# A nanobody against a cyanobacterial DUF4242 protein

A surface that mixes exposed charge with hydrocarbon asks two things of a binder: nonpolar side chains need close-fitting partners, and charged ones need either water or an opposite charge. The site studied here lay on a DUF4242 domain-containing protein from Cyanobacteriota, and the sequence used may be just one domain of it. A helical stretch carried acidic residues at one end and a lysine at the other, with nonpolar side chains between them and a strand alongside.

Target sequence: MVHVVIEATYNPPLNDETMEALEKKITPCLKARNLIWIRSLISRDGRRSVCEYKAADTETVREVYRQIGINVKSAWVAEIVSPD

Starting nanobody: QVQLVESGGGSVQAGGSLRLSCAASGSVSEIYAMGWFRQAPGKEREGVAALNVRSGSTYYANSVKGRFTVSLDNAKNTVYLQMNSLKPEDTALYYCAASTVVVFRLLRPKKYEYWGQGTQVTVSA

Predicted complex (target, then binder):
Amino acid sequence: MVHVVIEATYNPPLNDETMEALEKKITPCLKARNLIWIRSLISRDGRRSVCEYKAADTETVREVYRQIGINVKSAWVAEIVSPD
Amino acid sequence: QVQLVESGGGSVQAGGSLRLSCAASGSVSEIYAMGWFRQAPGKEREGVAALNVRSGSTYYANSVKGRFTVSLDNAKNTVYLQMNSLKPEDTALYYCAASTVVVFRLLRPKKYEYWGQGTQVTVSA
């Protein structure tokens, strides 16, 4: 499995209700494809996200986002470089 | 169905340490998140520390960062909360919780569907 970074946009912006709906929609998709969600960064205005997954490839993550209707700006395989 | 049993609460003087345990049973393979929450008298239940069971990622309330550590023992289906440098403000009933749905905001109590009975932690000055 590889580390995938995916950037997405939201119009209208995410709010508490749409986030909750997304939690429910995405759970079975992650389970069905053995995707592991690592973390997400969401802009304060709710219009953009950058999310990290362990996945087979970028297309697997793109398929999930397509299935649940999230607009993808980019997806790519990453190597982690961090302090300590 | 998931059942959660907390243990390890008690009384300690300020500066002391306690370790809480939460044993999960039942449909444990369905769990996505587990966390520790607390409620002091007259206050709302608040998130303390939680983890994504699948990724191992952890999240802490600002008031406990550097003092508390959440960890998971997969072999025993048990989550731990190591509480160091305890303060009187940490006095509360501590609950373990679990979710079988992905939880984006791990410290929100509303997101958790399974709860333990709670274990009391009392920190005296």
């Amino acid at each position: 499995m590889v580390h995938v970074v995916i950037e997405a946009t939201y119009n209208p912006p995410l709010n508490d209700e749409t986030m909750e709906a997304l939690e429910k929609k995405i759970t079975p998709c992650l389970k069905a494809r053995n995707l592991i969600w690592i973390r997400s960064l969401i802009s304060r205005d709710g219009r953009r996200s950058v999310c990290e997954y362990k996945a087979a490839d970028t297309e697997t993550v793109r398929e999930v986002y397509r299935q649940i209707g999230i607009n993808v700006k980019s997806a790519w395989v990453a190597e982690i470089v961090s302090p300590d | 169905q998931v059942q959660l049993v907390e243990s390890g609460g008690g009384s300690v003087q300020a500066g002391g340490s306690l370790r809480l345990s939460c044993a999960a049973s039942g449909s444990v393979s369905e769990i996505y998140a587990m966390g520790w929450f607390r409620q002091a008298p007259g206050k709302e239940r608040e998130g303390v520390a939680a983890l994504n069971v699948r990724s191992g990622s952890t999240y802490y309330a600002n008031s406990v960062k550097g003092r508390f550590t959440v960890s998971l023992d997969n072999a025993k289906n048990t989550v731990y909360l190591q509480m160091n440098s305890l303060k009187p403000e940490d006095t509360a009933l501590y609950y373990c919780a679990a979710s079988t749905v992905v939880v984006f905001r791990l410290l929100r109590p509303k997101k958790y569907e399974y709860w333990g009975q709670g274990t009391q932690v009392t920190v005296s000055a």

Every structure and binding outcome below was computed, and none was measured. Residues are numbered sequentially along each chain, without an antibody numbering scheme.

In the starting model, the binder's CDR3 lay along the target's helical stretch from D16 to T27 and reached W37. CDR1 met the target's T27 and K31, and CDR2 met the strand at W37 and I38. Each mutant carried one edit and was compared with the reference, meaning the best design up to that point.

## CDR3 between helix and strand

The first edit was F104R. The binder's F104 rested against the target's M19, L22, E23, I26 and W37, and its backbone hydrogen-bonded to E23. Introducing F104R sharply lowered the predicted affinity. The mutant could not be placed on the target with confidence, probably because a charged guanidinium group is a poor substitute for a phenyl ring in a mostly nonpolar pocket.

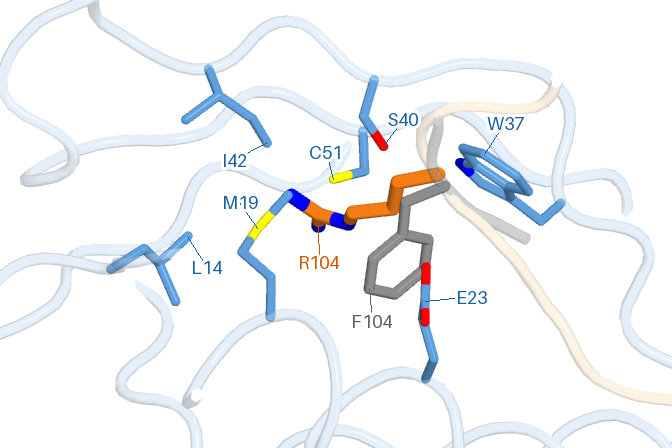
F104R laid onto the reference pose near the target's M19, E23 and W37, with the old side chain in gray, the new one in orange and target residues in blue. Each close-up shows one of several predicted models, with close polar atoms joined by dashes; the text goes by what most predictions agree on, which may be fewer bonds.

F104T put a small, uncharged side chain in place of the same ring. With F104T applied, predicted binding was greatly reduced. Again no reliable pose emerged. Threonine was presumably too short and too polar to span the space between the target's M19 and W37.

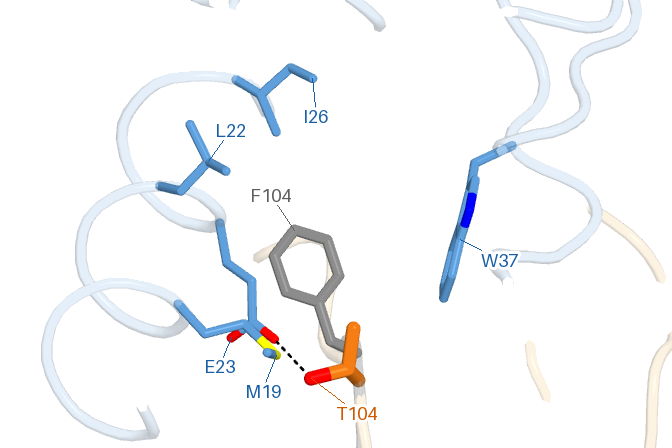
F104T with the target's M19, L22, E23, I26 and W37.

V102Y changed a binder valine that sat against the target's T27 and W37 and made a backbone hydrogen bond to T27. After V102Y, the binder was expected to bind more loosely. Its position on the target became uncertain. A tyrosine ring may not have fitted where the backbone ran so close to the helix.

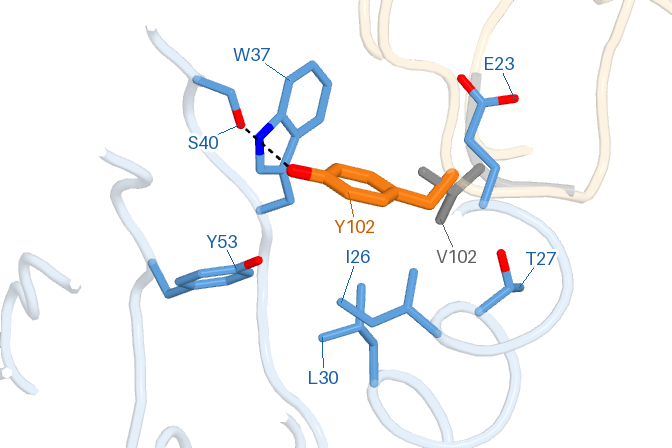
V102Y among the target's I26, T27, L30 and W37.

## Around the rim of the site

S57A removed the hydroxyl from a CDR2 serine that hydrogen-bonded to the backbone of the target's I38. The edit left the nanobody about as good a binder in the prediction. Alanine only grazed I38, which suggested that the hydrogen bond had been worth little. Exposed bonds often are, since water can take their place.

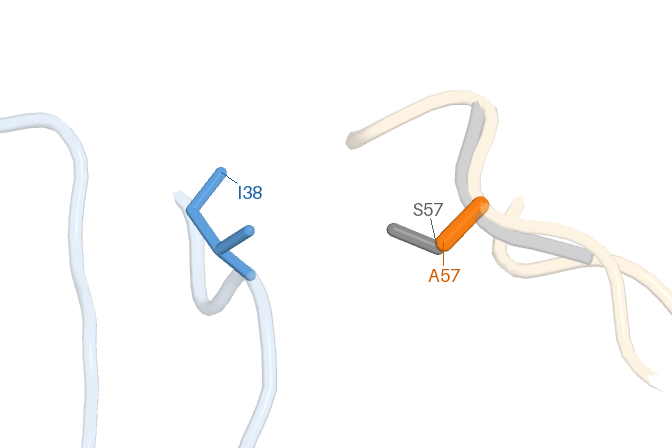
S57A beside the target's I38.

Next came E30M, at a CDR1 glutamate that formed a salt bridge with the target's K31. It hurt predicted binding, and the model no longer settled on a dependable pose. Methionine has similar reach but no charge, so the loss of the ion pair was the likely cause.

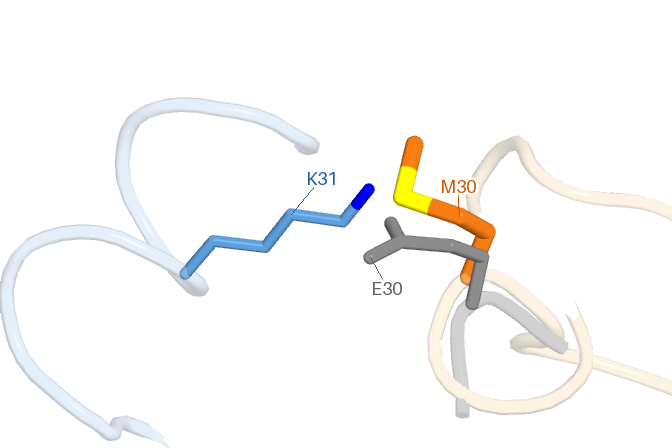
E30M beside the target's K31.

V101Q replaced a binder valine that leaned on the target's E23. Were the binder to take on V101Q, the expected result would be little change in binding. The glutamine brushed the target's K24 and T27, while the binder's K110 gained a salt bridge with the target's E20. The position seemed open enough to accept a longer, polar side chain.

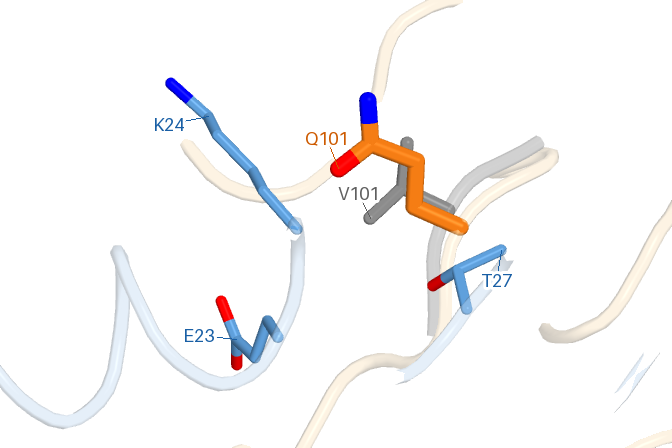
V101Q near the target's E23, K24 and T27.

S55N altered a CDR2 serine that lay against the target's I38. Introducing S55N kept the predicted affinity roughly where it was. The asparagine hydrogen-bonded to the backbone of the target's W37 and I38, but the binder's N52 and S57 lost their own bonds to those residues. The edit appeared to exchange one set of hydrogen bonds for another.

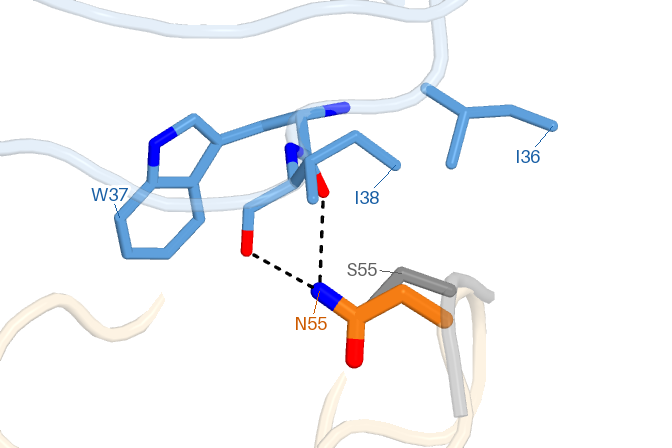
S55N along the target's I36, W37 and I38.

## CDR3 and CDR2 among the target's charges

V103W enlarged a binder residue that had only slight contact with the target's E23 and W37. With V103W applied, predicted binding was reduced. No trustworthy pose was found. Slight contact evidently did not guarantee spare room, and the indole may have crowded the target or disturbed the loop between the binder's V102 and F104.

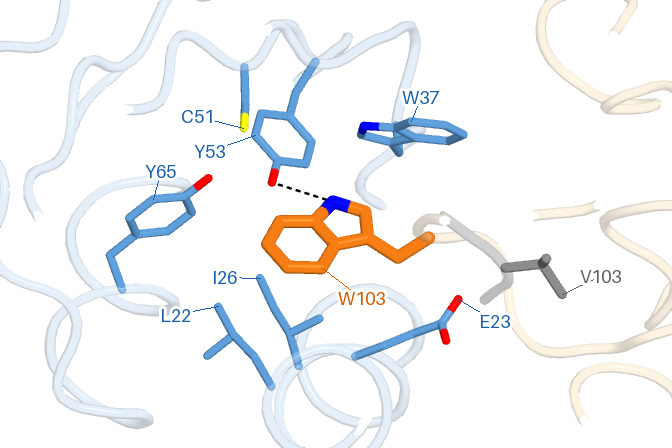
V103W with the target's L22, E23, I26 and W37.

K111R exchanged one basic residue for another. The binder's K111 formed salt bridges with the target's E20 and E23 and also lay against E23. After K111R, the binder was predicted to bind tighter, and this mutant became the reference. Arginine kept the salt bridges and added close contact with E20, and the binder's K110 also paired with E20. The broad, flat guanidinium group probably suited neighbouring carboxylates better than lysine's compact amine did.

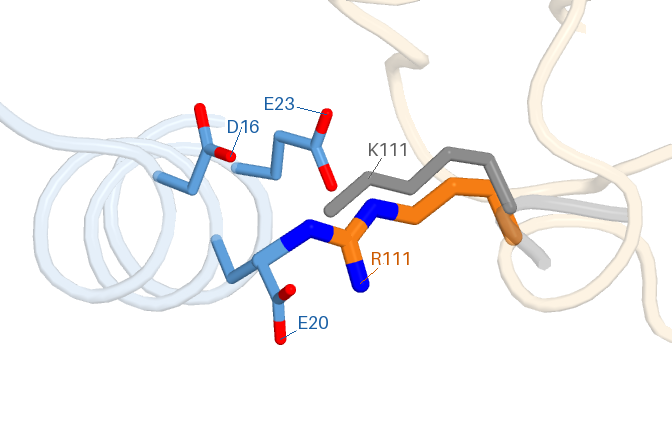
K111R facing the target's D16, E20 and E23.

S55K, made on this new reference, returned to the binder serine beside the target's I38. It left the nanobody a far weaker binder in the prediction, with no pose that could be relied on. Charge was a plausible cause, because the target's R39 and K54 already made this part of the site basic.

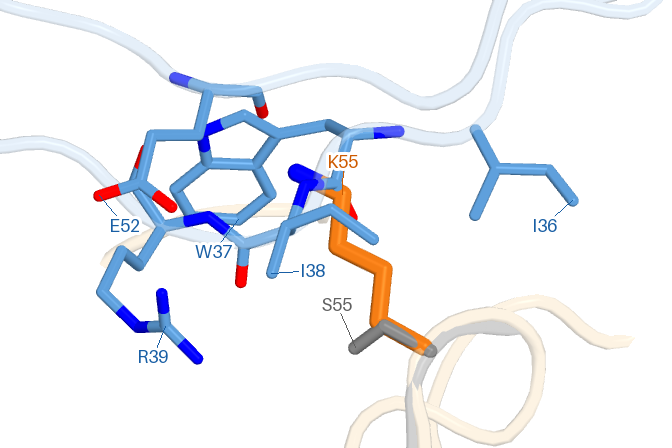
S55K laid onto the reference pose near the target's I36, W37, I38 and R39.

R105G removed a CDR3 side chain that formed a salt bridge with the target's D16 and rested on M19. This edit badly hurt predicted binding, and the complex could not be modelled with confidence. Glycine gave up the charge and the contact surface together and may also have loosened the loop, so their separate contributions remained unknown.

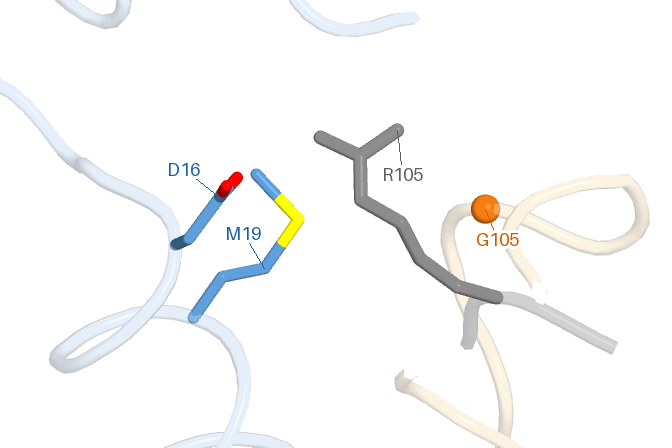
R105G with the target's D16 and M19.

F104D put an acid in place of the binder ring held by the target's M19, L22, E23, I26 and W37. Were the binder to take on F104D, the predicted result would be a large loss of binding. The model gave no credible placement. A short carboxylate would leave the pocket underfilled, be costly to strip of water and probably be repelled by the target's E23.

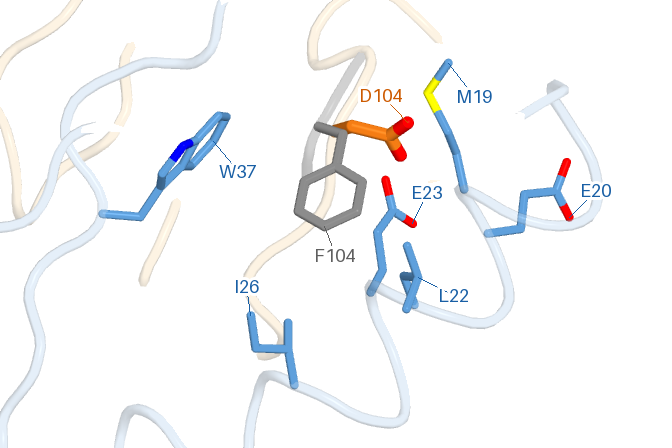
F104D laid onto the reference pose among the target's M19, L22, E23, I26 and W37.

## The helix face and the adjoining strand

Y32F removed the hydroxyl from a CDR1 tyrosine that, in the current reference, only skimmed the target's T27, L30 and K31. Introducing Y32F raised the predicted affinity, and the mutant became the reference, carrying K111R with it. The phenylalanine settled against all of those residues, and the binder's V102 gained contact with the target's E23 and L30. Without a hydroxyl to keep solvated, the ring could probably move closer to L30 and the hydrocarbon part of K31.

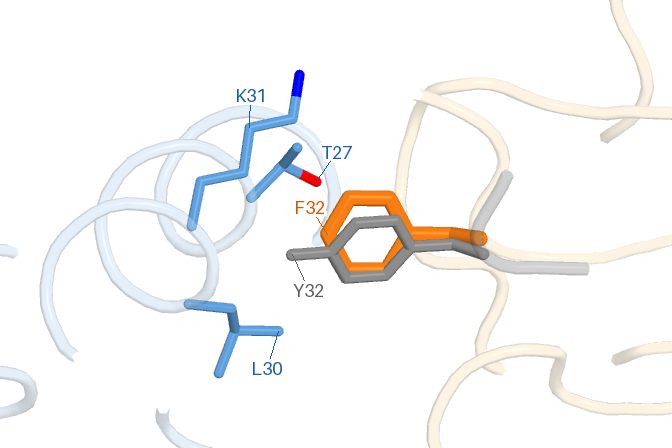
Y32F against the target's T27, L30 and K31.

V102G stripped the side chain from a binder valine that now touched the target's E23, L30 and W37, while keeping its backbone hydrogen bond to T27. With V102G applied, predicted binding was greatly reduced. The pose became unreliable. Taken with V102Y, this suggested a snug space in which valine supplied enough bulk without crowding, and perhaps stiffened the backbone too.

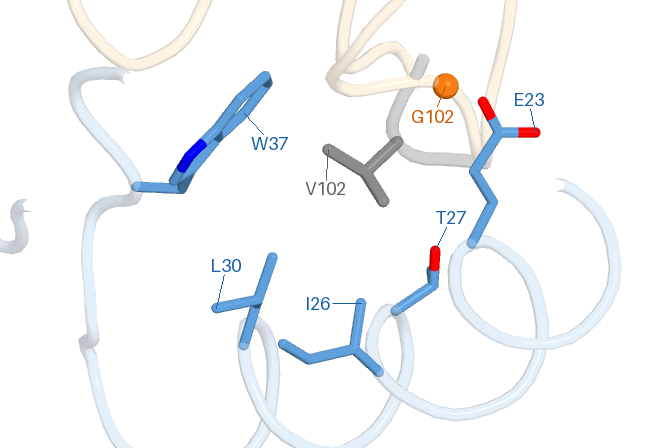
V102G laid onto the reference pose near the target's E23, I26, T27, L30 and W37.

S57D added a charge at a binder serine that by now made only glancing contact with the target's I38. After S57D, the binder was expected to bind much as before, so the edit was not kept. The aspartate formed a salt bridge with the target's R39, but its benefit may have been offset by the cost of displacing water. As with S57A, the position seemed to matter little.

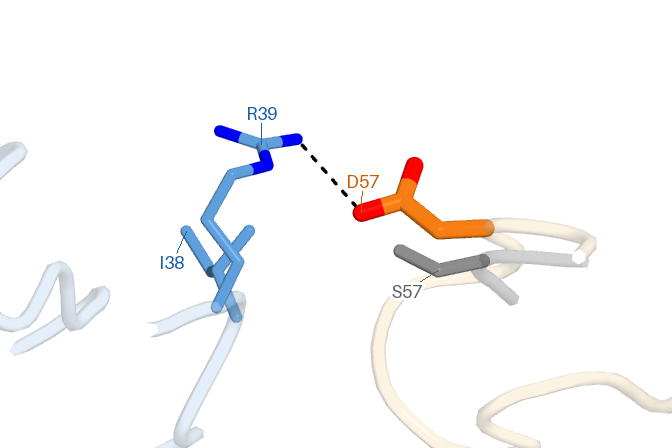
S57D beside the target's I38 and R39.

F104W offered a larger aromatic ring in place of the one contacting the target's M19, L22, E23, I26 and W37. It left the nanobody a weaker binder in the prediction, though the loss was smaller than for the other edits tried here. Tryptophan touched the same residues and kept the backbone hydrogen bond to E23, so the contacts did not explain the drop. The larger ring may have fitted with some strain.

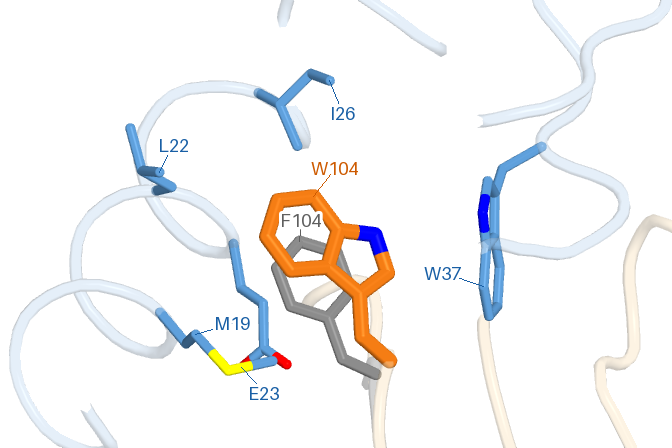
F104W among the target's M19, L22, E23, I26 and W37.

Then came V101M, at the binder valine now lying against the target's E23 and K24. It made little difference to predicted binding and was not kept. Methionine contacted the target's T27 instead, and the binder's V102 shifted from the target's E23 and L30 toward I26 and T27. The contacts seemed to be redistributed without net gain, consistent with the tolerance seen for V101Q.

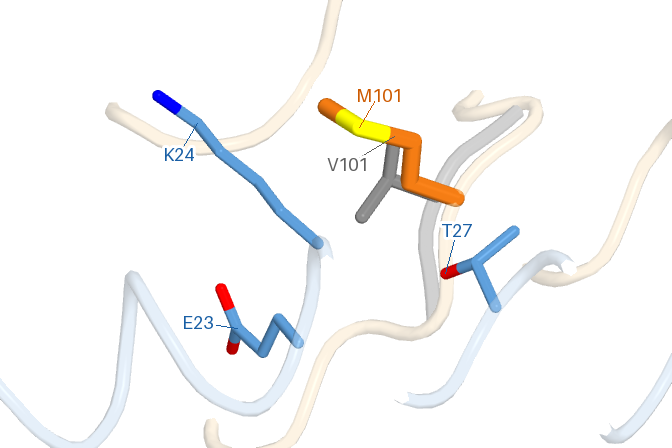
V101M near the target's E23, K24 and T27.

S55Y placed an aromatic ring where the binder's serine touched the target's I38. Were the binder to take on S55Y, the predicted result would be a large improvement in binding, and this mutant became the reference. Tyrosine lay across the target's I36 as well as I38. Residues two apart on a strand point the same way, so these isoleucines probably offered a continuous nonpolar patch. A neutral ring could cover it in a way that asparagine could not, and without lysine's charge.

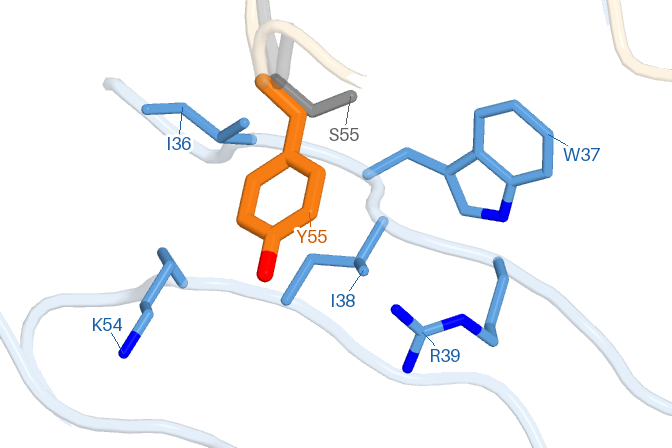
S55Y with the target's I36, W37, I38, R39 and K54.

F104E substituted glutamate for the binder ring, which in this reference contacted the target's M19, L22, E23 and W37. Introducing F104E steeply lowered the predicted affinity. No convincing pose remained. The extra reach over aspartate apparently did nothing to ease the burial of a negative charge next to the target's E23.

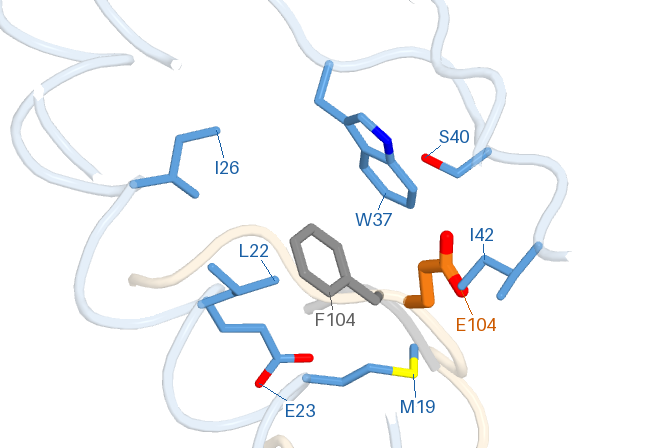
F104E laid onto the reference pose among the target's M19, L22, E23, I26 and W37.

## The assembled interface

The best design overall was Y32F+S55Y+K111R. It was predicted to bind far better than the starting nanobody, and its interface was modelled with confidence.

Final nanobody: QVQLVESGGGSVQAGGSLRLSCAASGSVSEIFAMGWFRQAPGKEREGVAALNVRYGSTYYANSVKGRFTVSLDNAKNTVYLQMNSLKPEDTALYYCAASTVVVFRLLRPKRYEYWGQGTQVTVSA

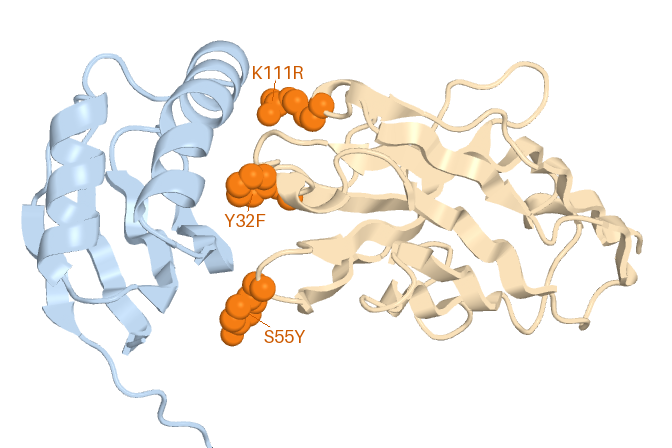
The whole final complex, with the target in pale blue, the binder in pale orange and the side chains changed by Y32F+S55Y+K111R as orange spheres.

## What the target wants

The predictions favored a closely fitted nonpolar center. Phenylalanine at binder position 104 suited the pocket formed by the target's M19, L22, E23 and W37, and valine at 102 suited the space beside L30 and W37. Both also hydrogen-bonded to the helix through their backbones. On the flanks, aromatic rings were preferred: phenylalanine at binder position 32 against the target's T27, L30 and K31, and tyrosine at 55 over I36 and I38.

Around this center, the predictions favored complementary charges. The binder's E30 paired with the target's K31, R105 with D16, and R111 with E23 beside E20. The binder's R108 also paired with D16 and its N52 bonded to the backbone of W37, though neither was edited. Binder positions 57 and 101 tolerated the edits tried but gained nothing from them.

The predictions argued against charged, small polar or larger side chains at binder position 104, glycine or a bulky ring at 102, tryptophan at 103, lysine at 55, and giving up the charged side chains at 30 or 105.